The binder covered the exposed edge of a β-sheet in the LtfC/p132/Gp6 β-sandwich domain-containing protein, along with the nonpolar side chains beside that edge and the target's N-terminal segment.

The target sequence was: MTAATYDLVIDQGSDFAIDLTITEGGTAKNLTGYSGRAQIRTTHAATSTSASFTVTIVNAANGTMKLELQAATTTALAAGRYVYDLEIHTANDATVKRLIQGSVTINQQVTR

The starting design, a 79-residue minibinder, was: QSIQTIEFEMSPANARRNARRIGRRQPRRNPDGSLEVTLPDANDPDRTATFIFRDGRLRIEYPFGDDDPDVSDFALDDD

The binder's first strand paired with the target's edge through backbone hydrogen bonds to Asp19, Thr21, Thr23 and Gly25, while side chains from its sheet and first helix gathered around target Tyr6. All structures and changes in binding described here were computed, and none was measured. Each variant was compared with the template, the best design up to that point, and replacements always refer to binder residues.

## Variant 1: position 4

Taken on its own, Gln4 to Leu appeared binding-neutral in the prediction. In the first strand, glutamine had rested against target Glu24, whereas leucine turned to target Ile22. The pose shifted and binder Tyr62 left target Thr2, so the new nonpolar contact may have only offset what was lost. The template was kept.

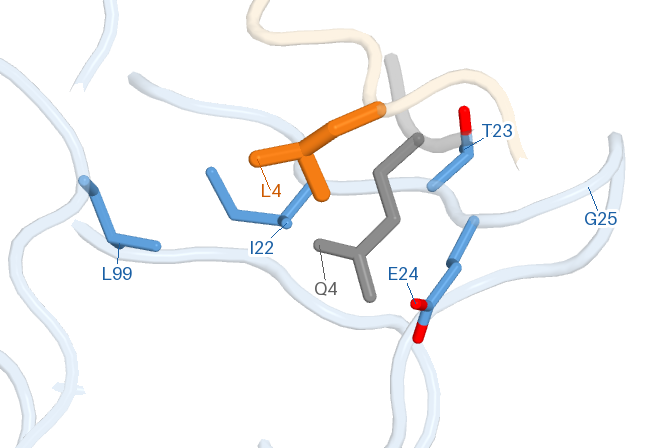
Gln4 to Leu near target Ile22 and Glu24, with the old side chain gray, the new one orange and target residues blue. Dashes in these pictures mark polar contacts in a single prediction; the text counts only contacts that most of the models share.

## Variant 2: positions 6, 9 and 62

With Ile6 to Lys, Glu9 to Lys and Tyr62 to Phe, predicted engagement with the target faded. No reliable pose emerged. Ile6 had lain against target Ile22 and Leu99, a hydrophobic patch that would accommodate a charge poorly. That could have outweighed any relief from removing Glu9 beside target Asp19, though the replacements could not be separated.

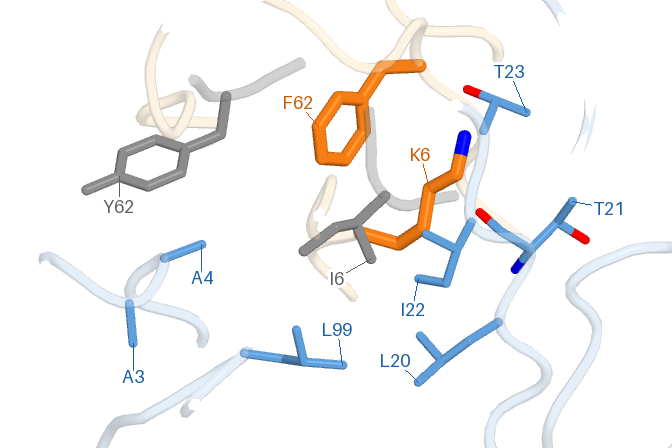
Ile6 to Lys and Tyr62 to Phe, with target Ala4, Ile22 and Leu99.

## Variant 3: position 66

By the model's reckoning, the Asp66 to Glu variant was about as good a binder as the template. This loop aspartate had made no lasting target contact, and glutamate preserved its charge. The variant could not be placed with confidence, however, which left the tie uncertain, and it was not adopted.

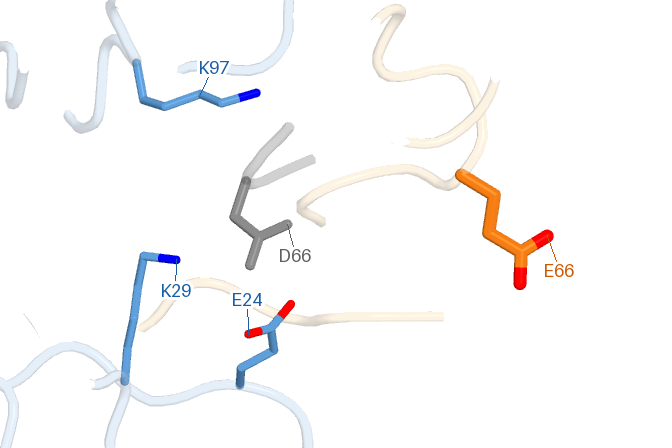
Asp66 to Glu, laid onto the earlier pose, with target Glu24, Lys29 and Lys97.

## Variant 4: positions 4, 63 and 64

With Gln4 to His, Pro63 to Gln and Phe64 to Pro, the modelled grip was looser than before. Binder Gln4 had met target Glu24, while Pro63 and Phe64 had only grazed target Thr2. Moving a proline at the end of the fifth strand may have disturbed the backbone, but there was no dependable pose to check.

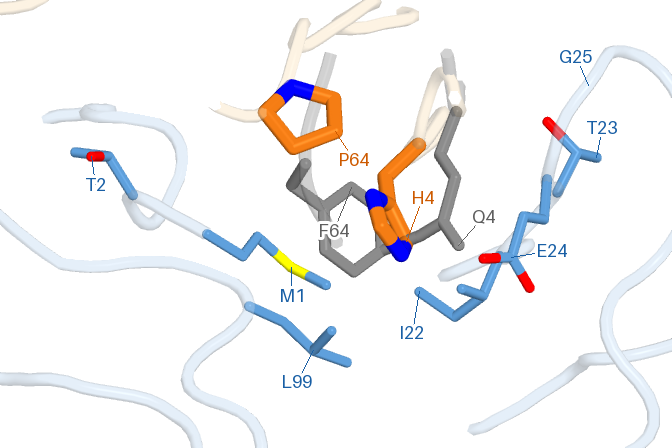
Gln4 to His and Phe64 to Pro, with target Met1, Thr2 and Glu24.

## Variant 5: positions 7, 51 and 62

Carrying Glu7 to Ile, Phe51 to Ile and Tyr62 to Glu, the binder was expected to underperform the template. Its placement was uncertain. Glu7 had paired with target Thr21, Phe51 had packed against target Tyr6, and Tyr62 had covered target Thr2 and Ala4. Losing both aromatic rings plausibly stripped the N-terminal segment of support.

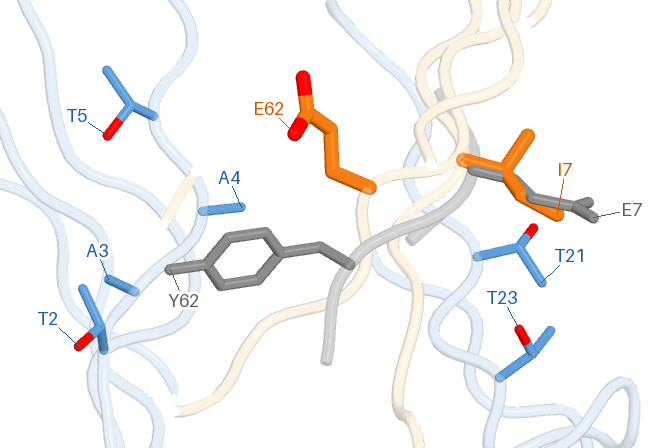
Glu7 to Ile and Tyr62 to Glu, with target Thr2, Ala4 and Thr21.

## Variant 6: positions 8, 43 and 75

Taken together, Phe8 to Gln, Asn43 to Gln and Ala75 to Gln appeared to disfavor predicted binding. The model found no convincing pose. Phe8 had sat against target Ile18, Leu20 and Ile100, where a polar amide seemed the likeliest liability. Asn43 had hydrogen-bonded to target Thr5, while Ala75, in the second helix, had no regular partner on the target.

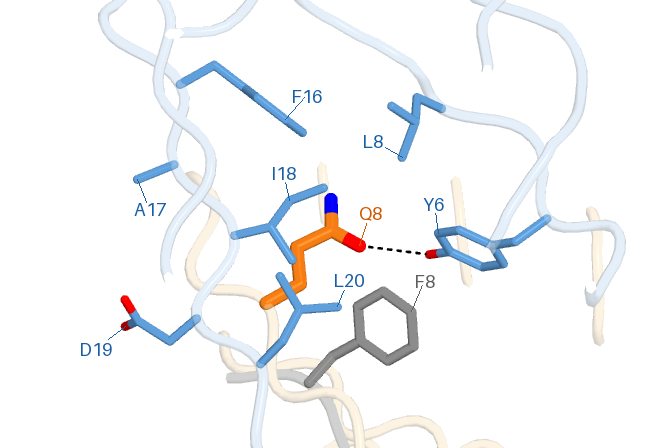
Phe8 to Gln, with target Tyr6, Ile18 and Leu20.

## Variant 7: positions 8, 9 and 64

With Phe8 to Ile, Glu9 to Thr and Phe64 to Tyr, computed engagement intensified, and this variant became the template. Ile8 kept target Ile18 and Leu20 and exchanged Ile100 for Tyr6, which binder Met10 released. Thr9 retained the backbone bond to target Asp19 without setting one negative charge beside another. Tyr64, unlike the loosely engaged phenylalanine, lay against target Met1, Glu24 and Lys97 and hydrogen-bonded to the lysine. Any of these could have contributed.

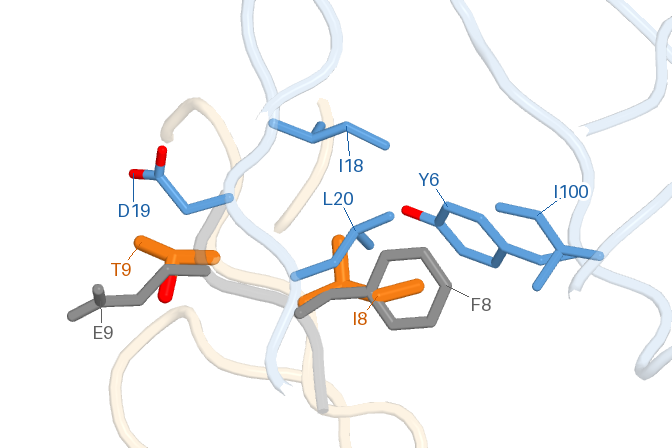
Phe8 to Ile and Glu9 to Thr, with target Tyr6, Ile18, Asp19 and Leu20.

## Variant 8: positions 6 and 41

The model rated the variant with Ile6 to Thr and Asp41 to Asn a far weaker binder than the template. It yielded no trustworthy pose. Ile6 had been nestled among target Leu20, Ile22, Leu99 and Ile100, and threonine offered them less hydrocarbon and a hydroxyl. Asparagine may also have been a poorer acceptor for the hydrogen bond that Asp41 had made to target Thr5.

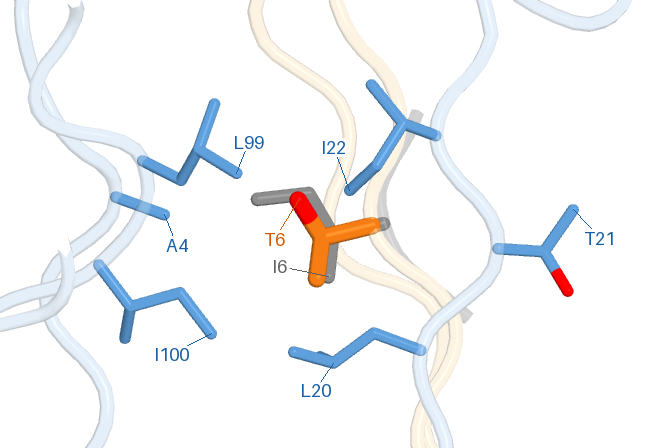
Ile6 to Thr, with target Leu20, Ile22, Leu99 and Ile100.

## Variant 9: positions 5 and 18

With Thr5 to Ile and Asn18 to Val, the predicted grip was tighter than before, and both were carried forward. Ile5 kept the backbone bond to target Thr23. In the first helix, Val18 merely brushed target Tyr6, giving up the asparagine's hydrogen bond.

Elsewhere, binder Arg47 bonded to target Thr2, Ile60 reached target Ala4 and Tyr62 bonded to the backbone of target Leu99, while Asp41 lost target Thr5. The benefit may have been indirect, since neither replacement added a contact itself.

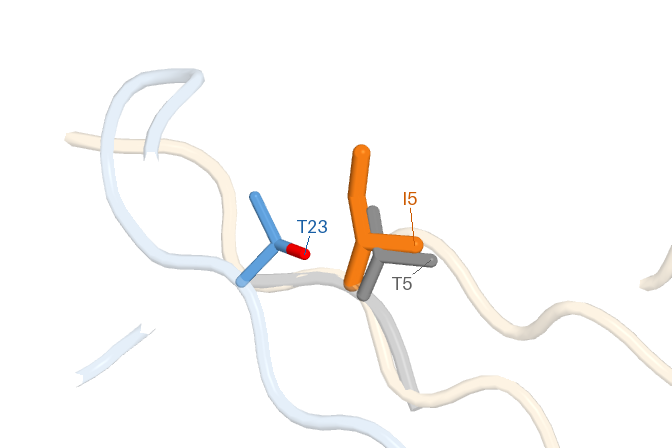
Thr5 to Ile beside target Thr23.

## Variant 10: positions 7, 8 and 63

With Glu7 to Tyr, Ile8 to Leu and Pro63 to Ser included, the binder was predicted to fall far short of the template. No pose was well supported. Glu7 had paired with target Thr21, and Ile8 had fitted against target Tyr6, Ile18 and Leu20. Leucine's different branching might have spoiled that fit, but the bulky tyrosine or the missing proline could equally have been responsible.

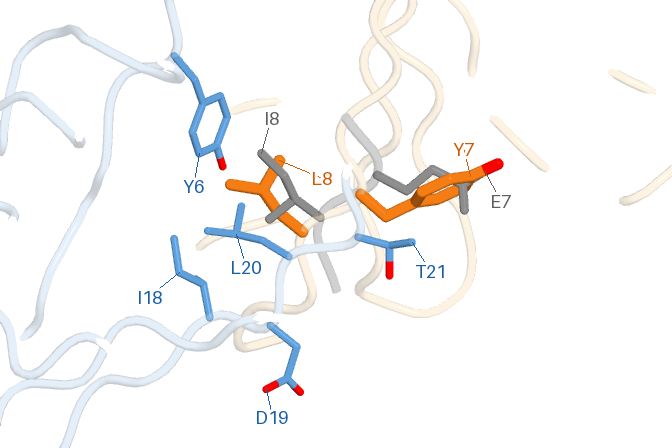
Ile8 to Leu and Glu7 to Tyr, with target Tyr6, Ile18, Leu20 and Thr21.

## Variant 11: position 60

On its own, Ile60 to Leu appeared to disfavor binding strongly in the model. A credible pose was lost too. Ile60, in the fifth strand, had packed against target Ala4. Because leucine has the same size and similar hydrophobicity, this suggested a need for isoleucine's shape, or for the preference of β-branched residues for strands.

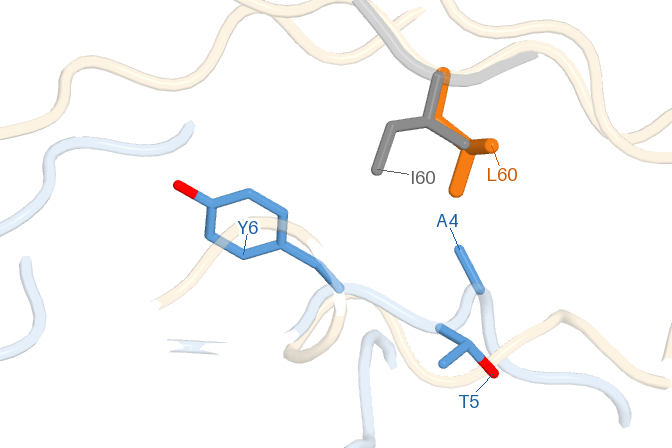
Ile60 to Leu, laid onto the earlier pose, with target Ala4, Thr5 and Tyr6.

## Variant 12: position 76

The Leu76 to Lys variant's predicted engagement intensified, making it the new template. Neither side chain at this second-helix position held a steady target contact, so the cause was unclear. The pose did shift: binder Asp41 bonded to both the backbone and side chain of target Thr5, and Asn43 met target Gln101. Meanwhile, binder Ile60, Tyr62 and Tyr64 lost their respective contacts with target Ala4, Leu99 and Lys97.

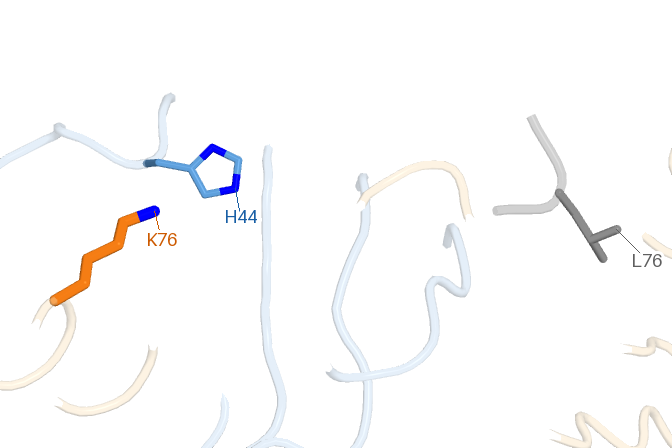
Leu76 to Lys, with the old binder laid onto the new pose, and target His44.

## Variant 13: positions 7, 43 and 71

By the model's reckoning, Glu7 to Asp, Asn43 to Arg and Val71 to Glu made a stronger binder, which took over as template. Asp7 preserved the backbone bond to target Thr21, and position 71 still had no stable contact. Arg43 kept the asparagine's contact with target Gln101 and also reached target His44, packing and hydrogen-bonding there. Its longer reach was the most visible explanation, although it was not tested alone.

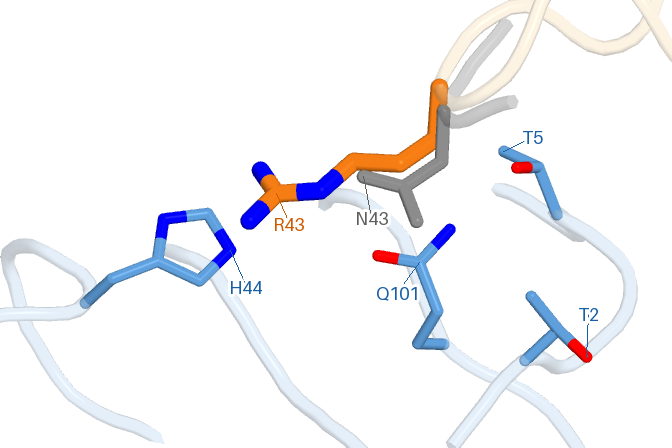
Asn43 to Arg, with target His44 and Gln101.

## Variant 14: positions 17 and 62

With Arg17 to Tyr and Tyr62 to Phe, the computed grip loosened. Tyr17 still lay against target Val9, but exchanged the salt bridge to target Asp11 for a hydrogen bond to target Asn107, probably a poor trade. Phe62 kept target Ala4 and lost Ala3. In addition, binder Asp41 released the backbone of target Thr5, and Arg43 came near the like-charged target Arg98.

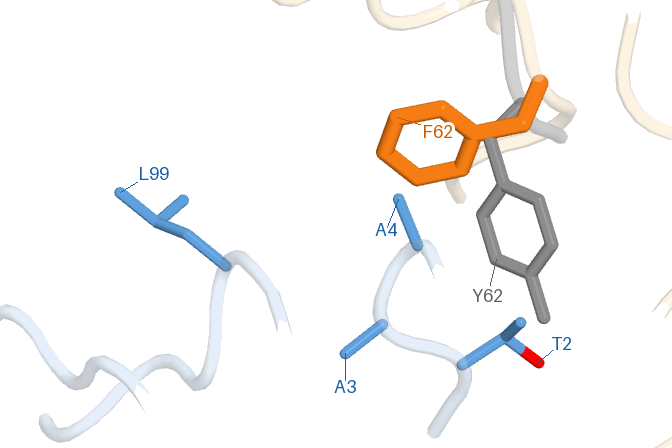
Tyr62 to Phe, with target Ala3 and Ala4.

## Variant 15: position 67

With Asp67 to Glu, the binder was expected to track the template closely. The loop aspartate had only skimmed target Met1 and Thr2, and glutamate made no persistent contact. Binder Arg47 lost its hydrogen bond to target Thr2 at little apparent cost. The template stayed unchanged.

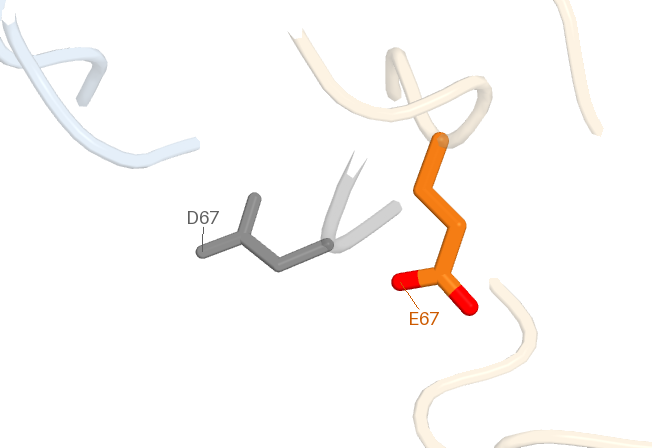
Asp67 to Glu, with the old binder laid onto the new pose and no target residue close enough to draw.

## Variant 16: positions 8, 17 and 41

In combination, Ile8 to Arg, Arg17 to His and Asp41 to Ser appeared heavily unfavorable for predicted binding. The model could not settle on a pose. Arginine would have brought a charge against target Tyr6, Ile18 and Leu20. Histidine was unlikely to sustain the salt bridge to target Asp11, and serine may have been too short to hold target Thr5.

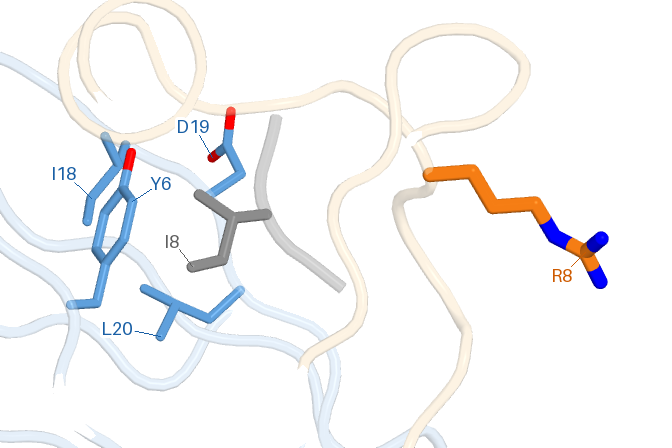
Ile8 to Arg, laid onto the earlier pose, with target Tyr6, Ile18 and Leu20.

## Variant 17: positions 6, 9 and 67

With Ile6 to Ala, Thr9 to Ala and Asp67 to Glu, modelled engagement faded sharply. No reliable pose remained. Since Glu67 alone had been tolerated, suspicion fell on the alanines. Ala6 would have left a gap against target Leu20 and Ile22, while Ala9, a poorer strand former than threonine, may have loosened the pairing with target Asp19.

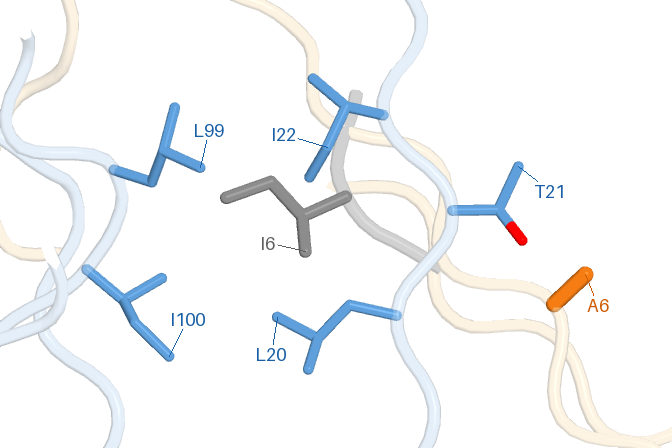
Ile6 to Ala, laid onto the earlier pose, with target Leu20 and Ile22.

## Variant 18: position 21

The model judged the Arg21 to Asn variant roughly as good a binder as the template, which was retained. This first-helix arginine had made only glancing contact with target Asp7 and Val9, and asparagine held neither. The bond from binder Arg47 to target Thr2 again disappeared without evident penalty.

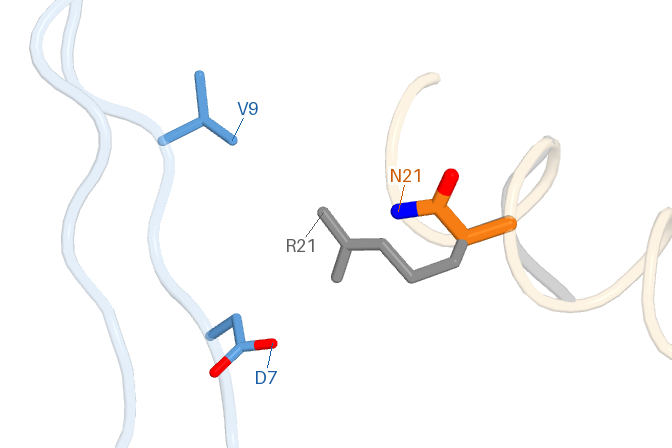
Arg21 to Asn, with target Asp7 and Val9.

## What the target wanted

The best design was variant 13, which combined the replacements of variants 7, 9, 12 and 13. It had a confidently modelled interface and was predicted to bind far better than the starting design.

Its sequence was: QSIQIIDITMSPANARRVARRIGRRQPRRNPDGSLEVTLPDARDPDRTATFIFRDGRLRIEYPYGDDDPDESDFAKDDD

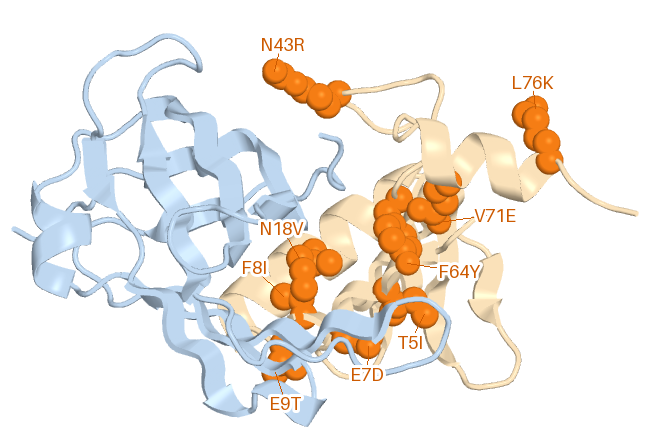
The final complex, with the target pale blue, the binder pale orange and side chains that differ from the start as orange spheres.

The predictions favored a binder strand paired with the target's edge through the backbones of positions 3, 5, 7 and 9, with uncharged threonine opposite target Asp19. Between these, they favored isoleucine at 6 and 8, against target Ile18, Leu20, Ile22 and Tyr6. The target's N-terminal segment was best served by Leu58 and Ile60 against its Tyr6, and by Tyr62 over its Ala3 and Ala4.

Around this core, the preferred binder residues were Arg17 to bridge to target Asp11, Asp41 to hydrogen-bond to target Thr5, and Arg43 to reach target His44. Lys76 also helped in the model, without a steady contact.

The predictions argued against small, polar or charged residues at 6, polar or charged ones at 8, and losing Arg17, Asp41 or Tyr62, although all of that evidence came from combined replacements. The clearest single warning was leucine at 60, where even an isomer of the favored side chain was predicted to bind far worse.